# Refining a nanobody against an iron-molybdenum cofactor biosynthesis protein

The target is a dinitrogenase iron-molybdenum cofactor biosynthesis domain-containing protein from Thermoplasmata, possibly one domain of a longer chain.

Target sequence: MKVCIPCESPGGPDAAIATPFEETGVLDYYDVHPDGMFEHTSQMRNCGEATCSDPVDAIVGRKVEVVIVTSLSPSSLMRFHNEGVKVLVTDNPSVRATLDLLASGKLQELTMDRFAELGNNKR

Starting nanobody: QVQLVESGGGLVQAGGSLRLSCAASGFTFSDLDFGWYRQAPGKEREFVAAISGRGGSTYYADSVKGRFTISRDNAKNTVYLQMNSLKPEDTAVYYCAVDDNDRWSAGGFFDYWGQGTQVTVSS

Predicted complex (target, then binder):
Amino acid sequence: MKVCIPCESPGGPDAAIATPFEETGVLDYYDVHPDGMFEHTSQMRNCGEATCSDPVDAIVGRKVEVVIVTSLSPSSLMRFHNEGVKVLVTDNPSVRATLDLLASGKLQELTMDRFAELGNNKR
Amino acid sequence: QVQLVESGGGLVQAGGSLRLSCAASGFTFSDLDFGWYRQAPGKEREFVAAISGRGGSTYYADSVKGRFTISRDNAKNTVYLQMNSLKPEDTAVYYCAVDDNDRWSAGGFFDYWGQGTQVTVSS
């Protein structure tokens, strides 16, 4: 399973997941195997000395199956879904803990129907 | 201070068409993501269509693809849902929703909702 986890600098399994997603500076890519083993396959710095790349475009260009976030905008979700990328949500800011949750099947998919459910918690 | 007002609902024969409007008040309309949802009696609210803030990306529920079209007119601060080839299963209250970019919790939300407009499709 090809996975992207947007995260805080310097990245890697000991980093925190980016919040918010749209301002992420580091994109980490993993191969996650059915037995729960993972390999950190590559990293892209989404912000260079000049400007940041659009993280959705960068991730879609890598043809990953899954992106894992803490949150993202409806427009980002639409763009991922239009490109066939699944979005999973984690409550745990740790990349390593989130990879463990992914391997145990405990992450939930974020869908447009779920936006209506999540929004009902507004005061 | 966003306010959403839906209009254009009514009674229509199966195979007919309706156009729903969602008028929004606010100075930053062009940057906001909008969605249409619907709820039939005794059912959960379900996603229909969404459009991104720059009038670019659209996304549709499978049940309405090819029949419904979401669009926006930034000069009029209005989002539309053109509904063609209507079926009795499309009978519901239709709600417009907007994401105001206020992100305080996991996942993304449509933060404000209109009061809804009734669409009834007779056979």

The site centers on two helical stretches of the target, one bearing P74, S75, M78, H81 and N82, the other M112, D113, A116 and K122. The nanobody meets them with CDR2, CDR3, one CDR1 residue and part of its framework. Both chains are numbered sequentially, without an antibody numbering scheme.

All structures and effects described here come from computation, not from experiment. Each variant is built on and compared with the working design, the best sequence so far. Changes always refer to the nanobody.

## R103→I

R103, in CDR3, makes no steady contact with the target. Replacing it with isoleucine leaves the predicted stability of the complex about the same. I103 finds no lasting partner either, so the added hydrophobic surface apparently goes unused. The starting sequence remains the working design.

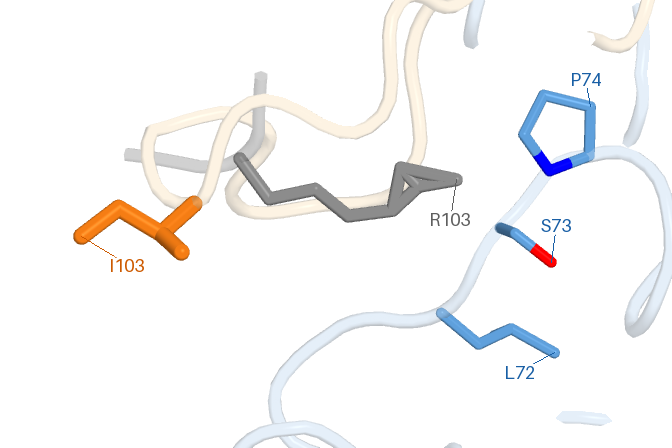
R103→I near target L72, S73 and P74, with the old side chain in gray, the new one in orange and target residues in blue. These views use one predicted model apiece and draw its polar contacts as dashes; some don't hold up in repeat predictions, and the text doesn't count them.

## D33→H and F109→L

D33 in CDR1 lies against target P74 and S75, hydrogen bonding to the serine and its backbone. F109 in CDR3 rests on target L118. The calculation strongly disfavors the pair of changes, which is dropped.

No reliable binding pose emerges. Histidine may be too bulky beside S75, or leucine may fill less space than the phenyl ring, but the two effects cannot be separated.

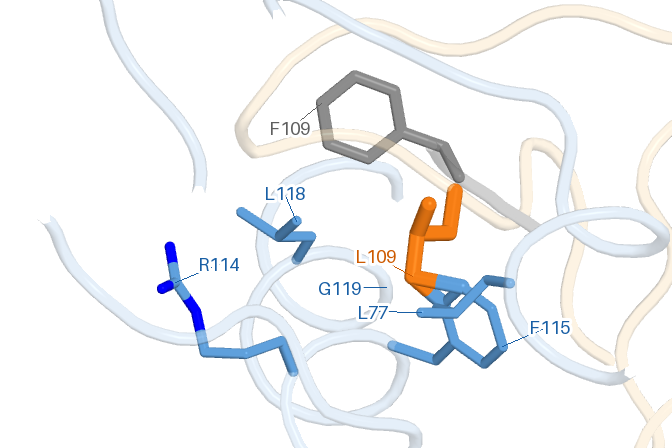
F109→L beside target L77, R114, F115, L118 and G119.

## S105→T and D111→F

Within CDR3, S105 grazes target S71, while D111 forms a salt bridge with target K122. The calculation is essentially indifferent to this variant, and it is not kept.

Neither T105 nor F111 holds a steady contact. Losing the salt bridge at no evident net cost suggests that it contributes little, as is common for ion pairs exposed to water.

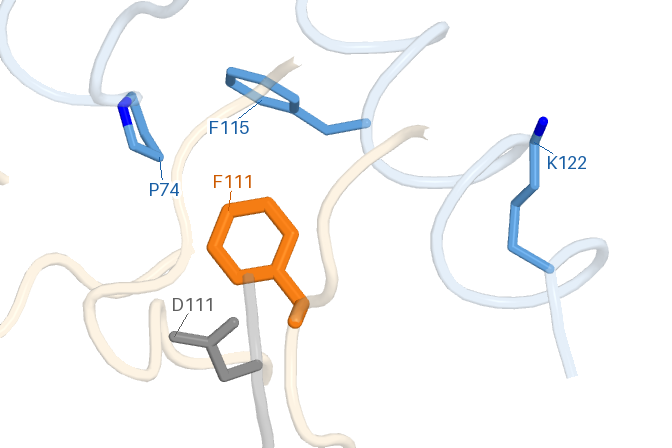
D111→F with target P74, F115 and K122.

## D100→R and N101→R

Neither of these CDR3 residues engages the target consistently. Making both arginine has no appreciable effect on predicted stability, so the working design stands.

R100 stays free and R101 only brushes target S75. Even a large shift in charge seems to matter little when the side chains have no close partners.

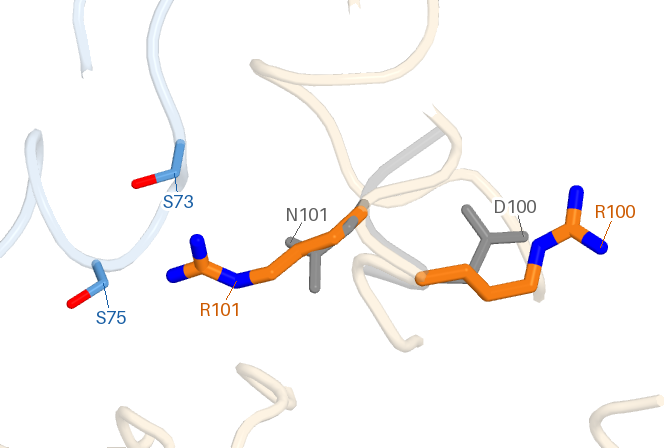
D100→R and N101→R near target S73 and S75.

## G107→R

G107 in CDR3 makes only glancing contact with target S71. Arginine here is predicted to stabilize the complex, and the variant becomes the working design.

R107 lightly touches target S71, L72 and K122, and framework Y37 gains packing against target M112. The arginine forms no salt bridge, so its own contacts hardly explain the gain. Replacing a flexible glycine may restrain the loop and help the nanobody settle onto the site.

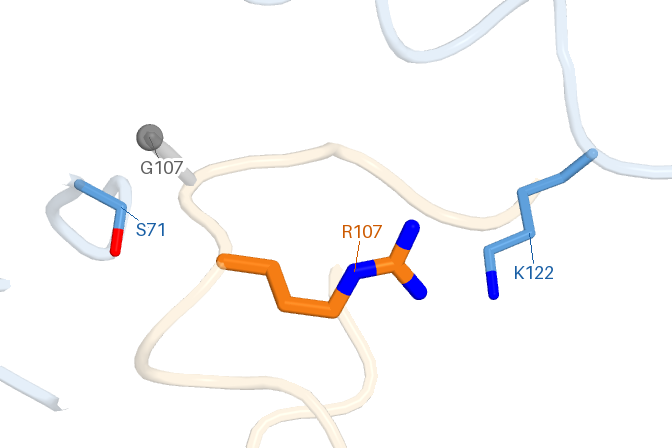
G107→R with target S71 and K122.

## T58→N

T58 in CDR2 hydrogen bonds through its backbone to target N82. Asparagine is neither favored nor disfavored by the calculation, and threonine stays.

The pose shifts, yet N58 keeps the same bond. A main-chain interaction can survive a side-chain swap, which probably explains the tolerance.

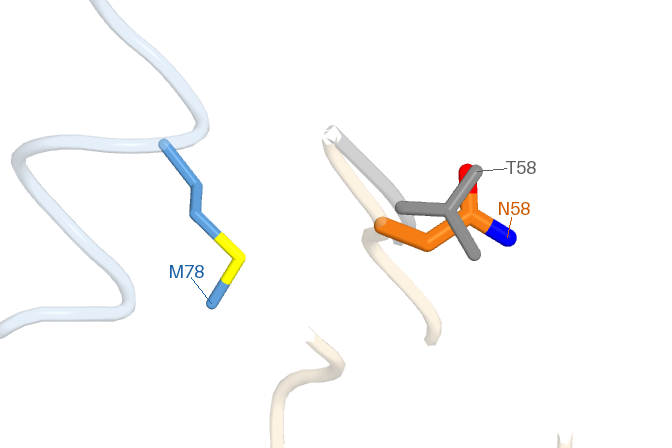
T58→N near target M78.

## N101→R

N101 in CDR3 still lacks a steady partner, and this time it changes alone. Predicted stability hardly moves, and the change is set aside.

Although the nanobody shifts on the target, R101 makes no persistent contact. As in the earlier double arginine variant, this position seems peripheral.

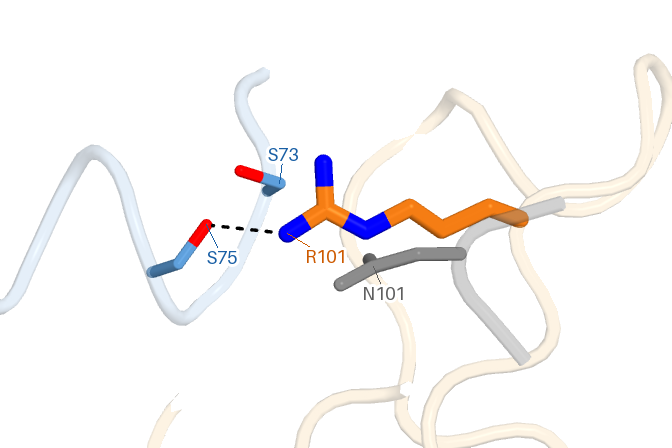
N101→R near target S73 and S75.

## S105→A and F110→A

S105 has no regular contact in the working design, whereas F110, also in CDR3, nestles against target P74, M112 and F115. Shortening both to alanine is predicted to destabilize the complex severely, and neither change is retained.

The variant has no dependable pose. Loss of the phenyl ring is the likelier cause, since it bridges hydrophobic residues from both helices and position 105 has already accepted threonine. That remains an inference, because F110→A is not tested alone.

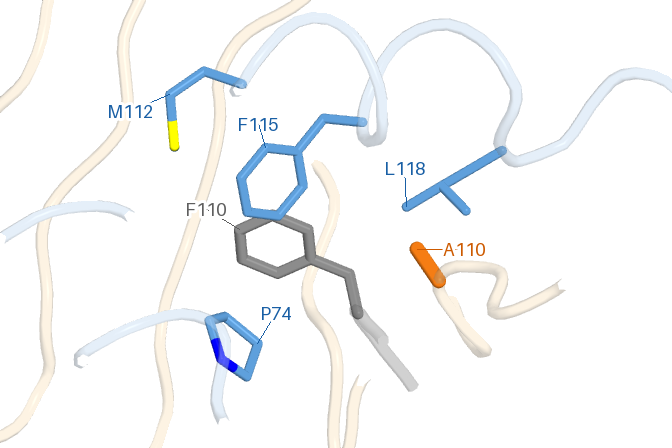
F110→A with target P74, M112, F115 and L118.

## A50→Y and A106→F

A50 in CDR2 sits against target M78, and A106 in CDR3 just reaches target S71. These aromatic replacements are heavily disfavored by the calculation, so both alanines stay.

The model cannot place the nanobody with confidence. A small residue already touching the target may have no room to grow, making crowding between Y50 and M78 plausible, though F106 could also disturb its loop.

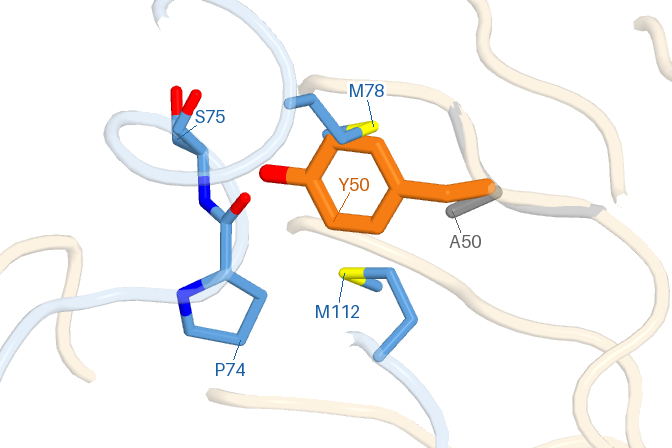
A50→Y with target P74, S75, M78 and M112.

## D33→G and Y112→L

D33 now contacts target S75 and hydrogen bonds to its backbone. The nanobody's Y112, at the end of CDR3, skims target R123. Together the changes bring a large predicted destabilization and are discarded.

No convincing pose is found. Glycine removes the side chain facing S75 and may loosen CDR1, while leucine might support the base of CDR3 less well than tyrosine. Either could be responsible.

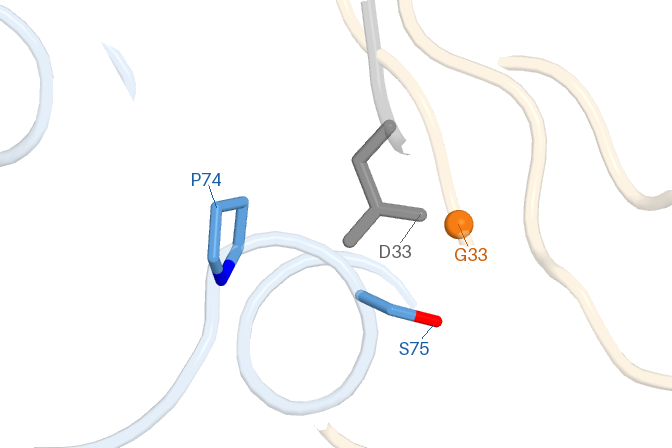
D33→G beside target P74 and S75.

## S52→T and D100→R

S52 in CDR2 is in contact with target S75, while D100 in CDR3 has no stable partner. The calculation disfavors this variant by a wide margin, leaving the working design as it is.

The binding pose becomes uncertain. Since R100 is tolerated in an earlier variant, suspicion falls on T52, whose extra methyl group may not fit so close to the helix. The earlier background differs, however, so the attribution is tentative.

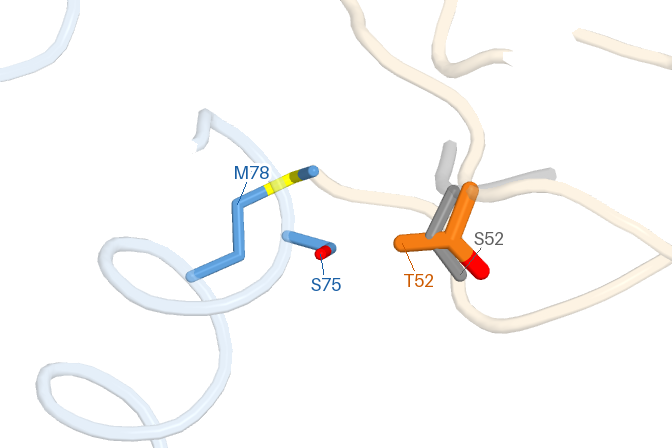
S52→T with target S75 and M78.

## Y59→N and G108→A

Y59 in CDR2 spreads across target M78, H81 and M112. G108 in CDR3 lightly contacts target L72, S73, P74, F115 and L118. This combination is predicted to destabilize the complex and is not adopted.

N59 only grazes M78 and H81 and no longer reaches M112. A108 keeps the glycine's faint contacts and adds S71. Elsewhere, D33 loses its hydrogen bond to the S75 backbone, T58 its bond to N82, and Y37 its packing on M112. Removing the broad tyrosine ring probably loosens the interface, although the methyl group at 108 may also displace it.

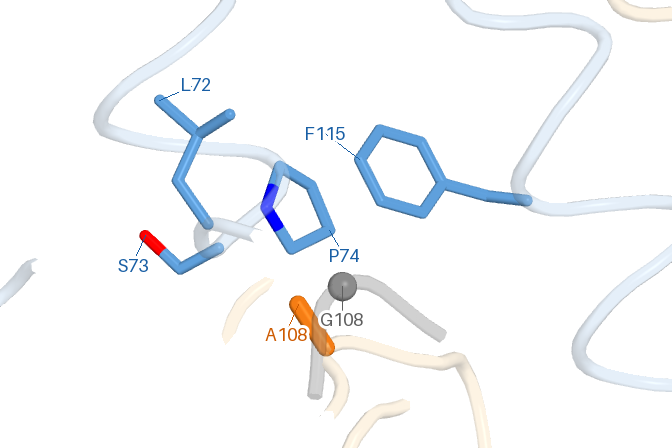
G108→A with target L72, S73, P74 and F115.

## R107→D and Y112→W

R107 lies loosely against target S71, L72 and K122, and the nanobody's Y112 is at the fringe near target R123. The variant is disfavored by the calculation, so arginine and tyrosine remain.

With no trustworthy pose, contacts cannot explain the result. Aspartate might seem a good match for K122, but a nearby opposite charge does not guarantee a salt bridge, and the larger tryptophan may carry its own cost.

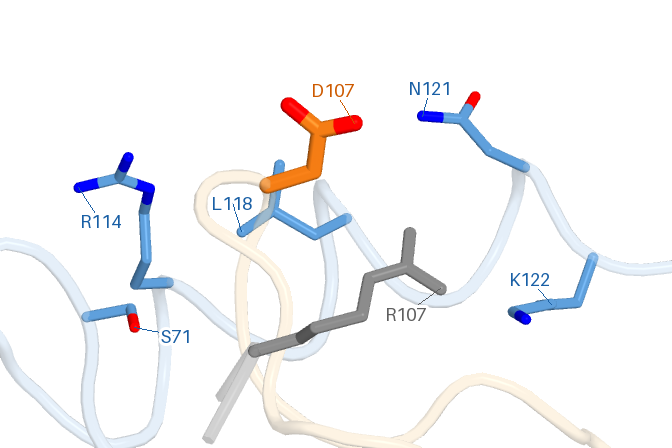
R107→D with target S71, R114, L118, N121 and K122.

## D33→N and R103→Y

D33 in CDR1 touches target S75 and bonds to its backbone, while R103 in CDR3 has no steady contact. These changes are predicted to stabilize the complex greatly, and both enter the working design.

The pose shifts. Y103 lies against the target loop residues P20, L72 and S73, and N33 rests on P74. In CDR2, S52 gains contact with P74 and M78, and S57 hydrogen bonds to S75. In exchange, packing is lost between F47 and target D113, D99 and target P74, and F109 and target L118.

A flat ring suits proline and leucine surfaces and may reach where the earlier isoleucine does not. Asparagine keeps the size of aspartate without its charge, which could make it easier to bury beside P74. Both explanations are plausible, and neither change can take the credit alone.

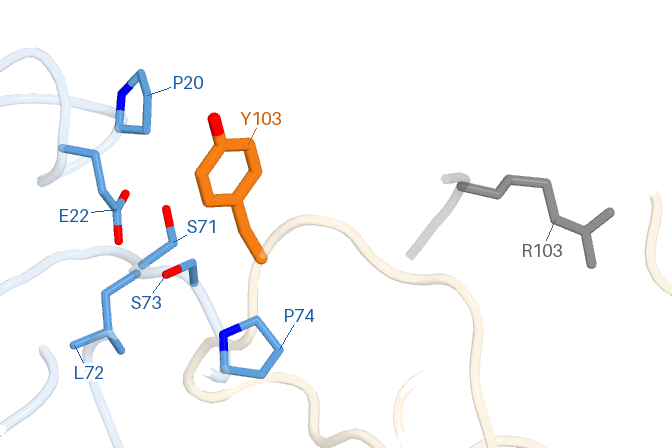
R103→Y with target P20, E22, S71, L72, S73 and P74.

## Y59→D

Y59 in CDR2 still covers target M78, H81 and M112. Aspartate at this position is strongly disfavored by the calculation, and tyrosine is retained.

No well-defined pose remains. This single change isolates the importance of position 59: a short, charged side chain presumably cannot cover the methionines and is costly to shield from water. The earlier N59 variant points the same way.

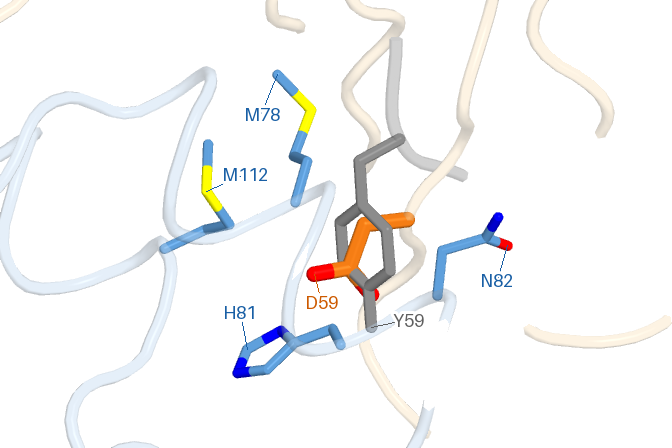
Y59→D with target M78, H81, N82 and M112.

## The resulting design

The best design overall carries D33→N, R103→Y and G107→R. The calculation favors it strongly over the start and models its interface with confidence.

Final nanobody: QVQLVESGGGLVQAGGSLRLSCAASGFTFSDLNFGWYRQAPGKEREFVAAISGRGGSTYYADSVKGRFTISRDNAKNTVYLQMNSLKPEDTAVYYCAVDDNDYWSARGFFDYWGQGTQVTVSS

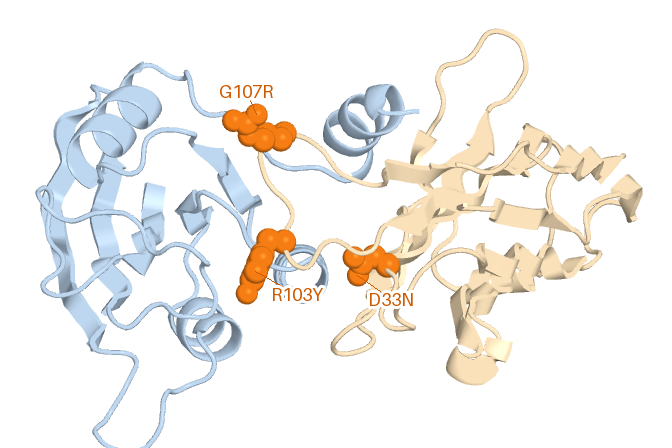
The whole final complex, with the target in pale blue, the nanobody in pale orange and side chains that differ from the start as orange spheres.

## What this target wants from a binder

The predictions favor aromatic coverage of the hydrophobic surface formed by target P74, M78, M112, F115 and A116. Y59 has the most direct support. In the final model, W104 covers P74, L77, M78 and M112, while Y37, F47, F109 and F110 also gather around M112 and W113 rests on A116. Y103 extends the interface to target P20, L72 and S73.

Close to target P74, S75 and M78, the calculation appears to prefer compact side chains: alanine at 50, serine at 52 and, when paired with Y103, neutral asparagine at 33. Arginine is favored over glycine at 107, perhaps for loop shape. Hydrogen bonds complete the fit, including those from S57 to target S75, the T58 backbone to N82, and the W104 and F109 backbones to those of L72 and F115.

The predictions argue against short polar residues at 59 and, less directly, against trimming F110, enlarging 50 or 52, or placing histidine or glycine at 33. Extra positive charge at 100 and 101 brings no computed benefit, and the salt bridge from D111 to target K122 seems to matter less than a close hydrophobic fit.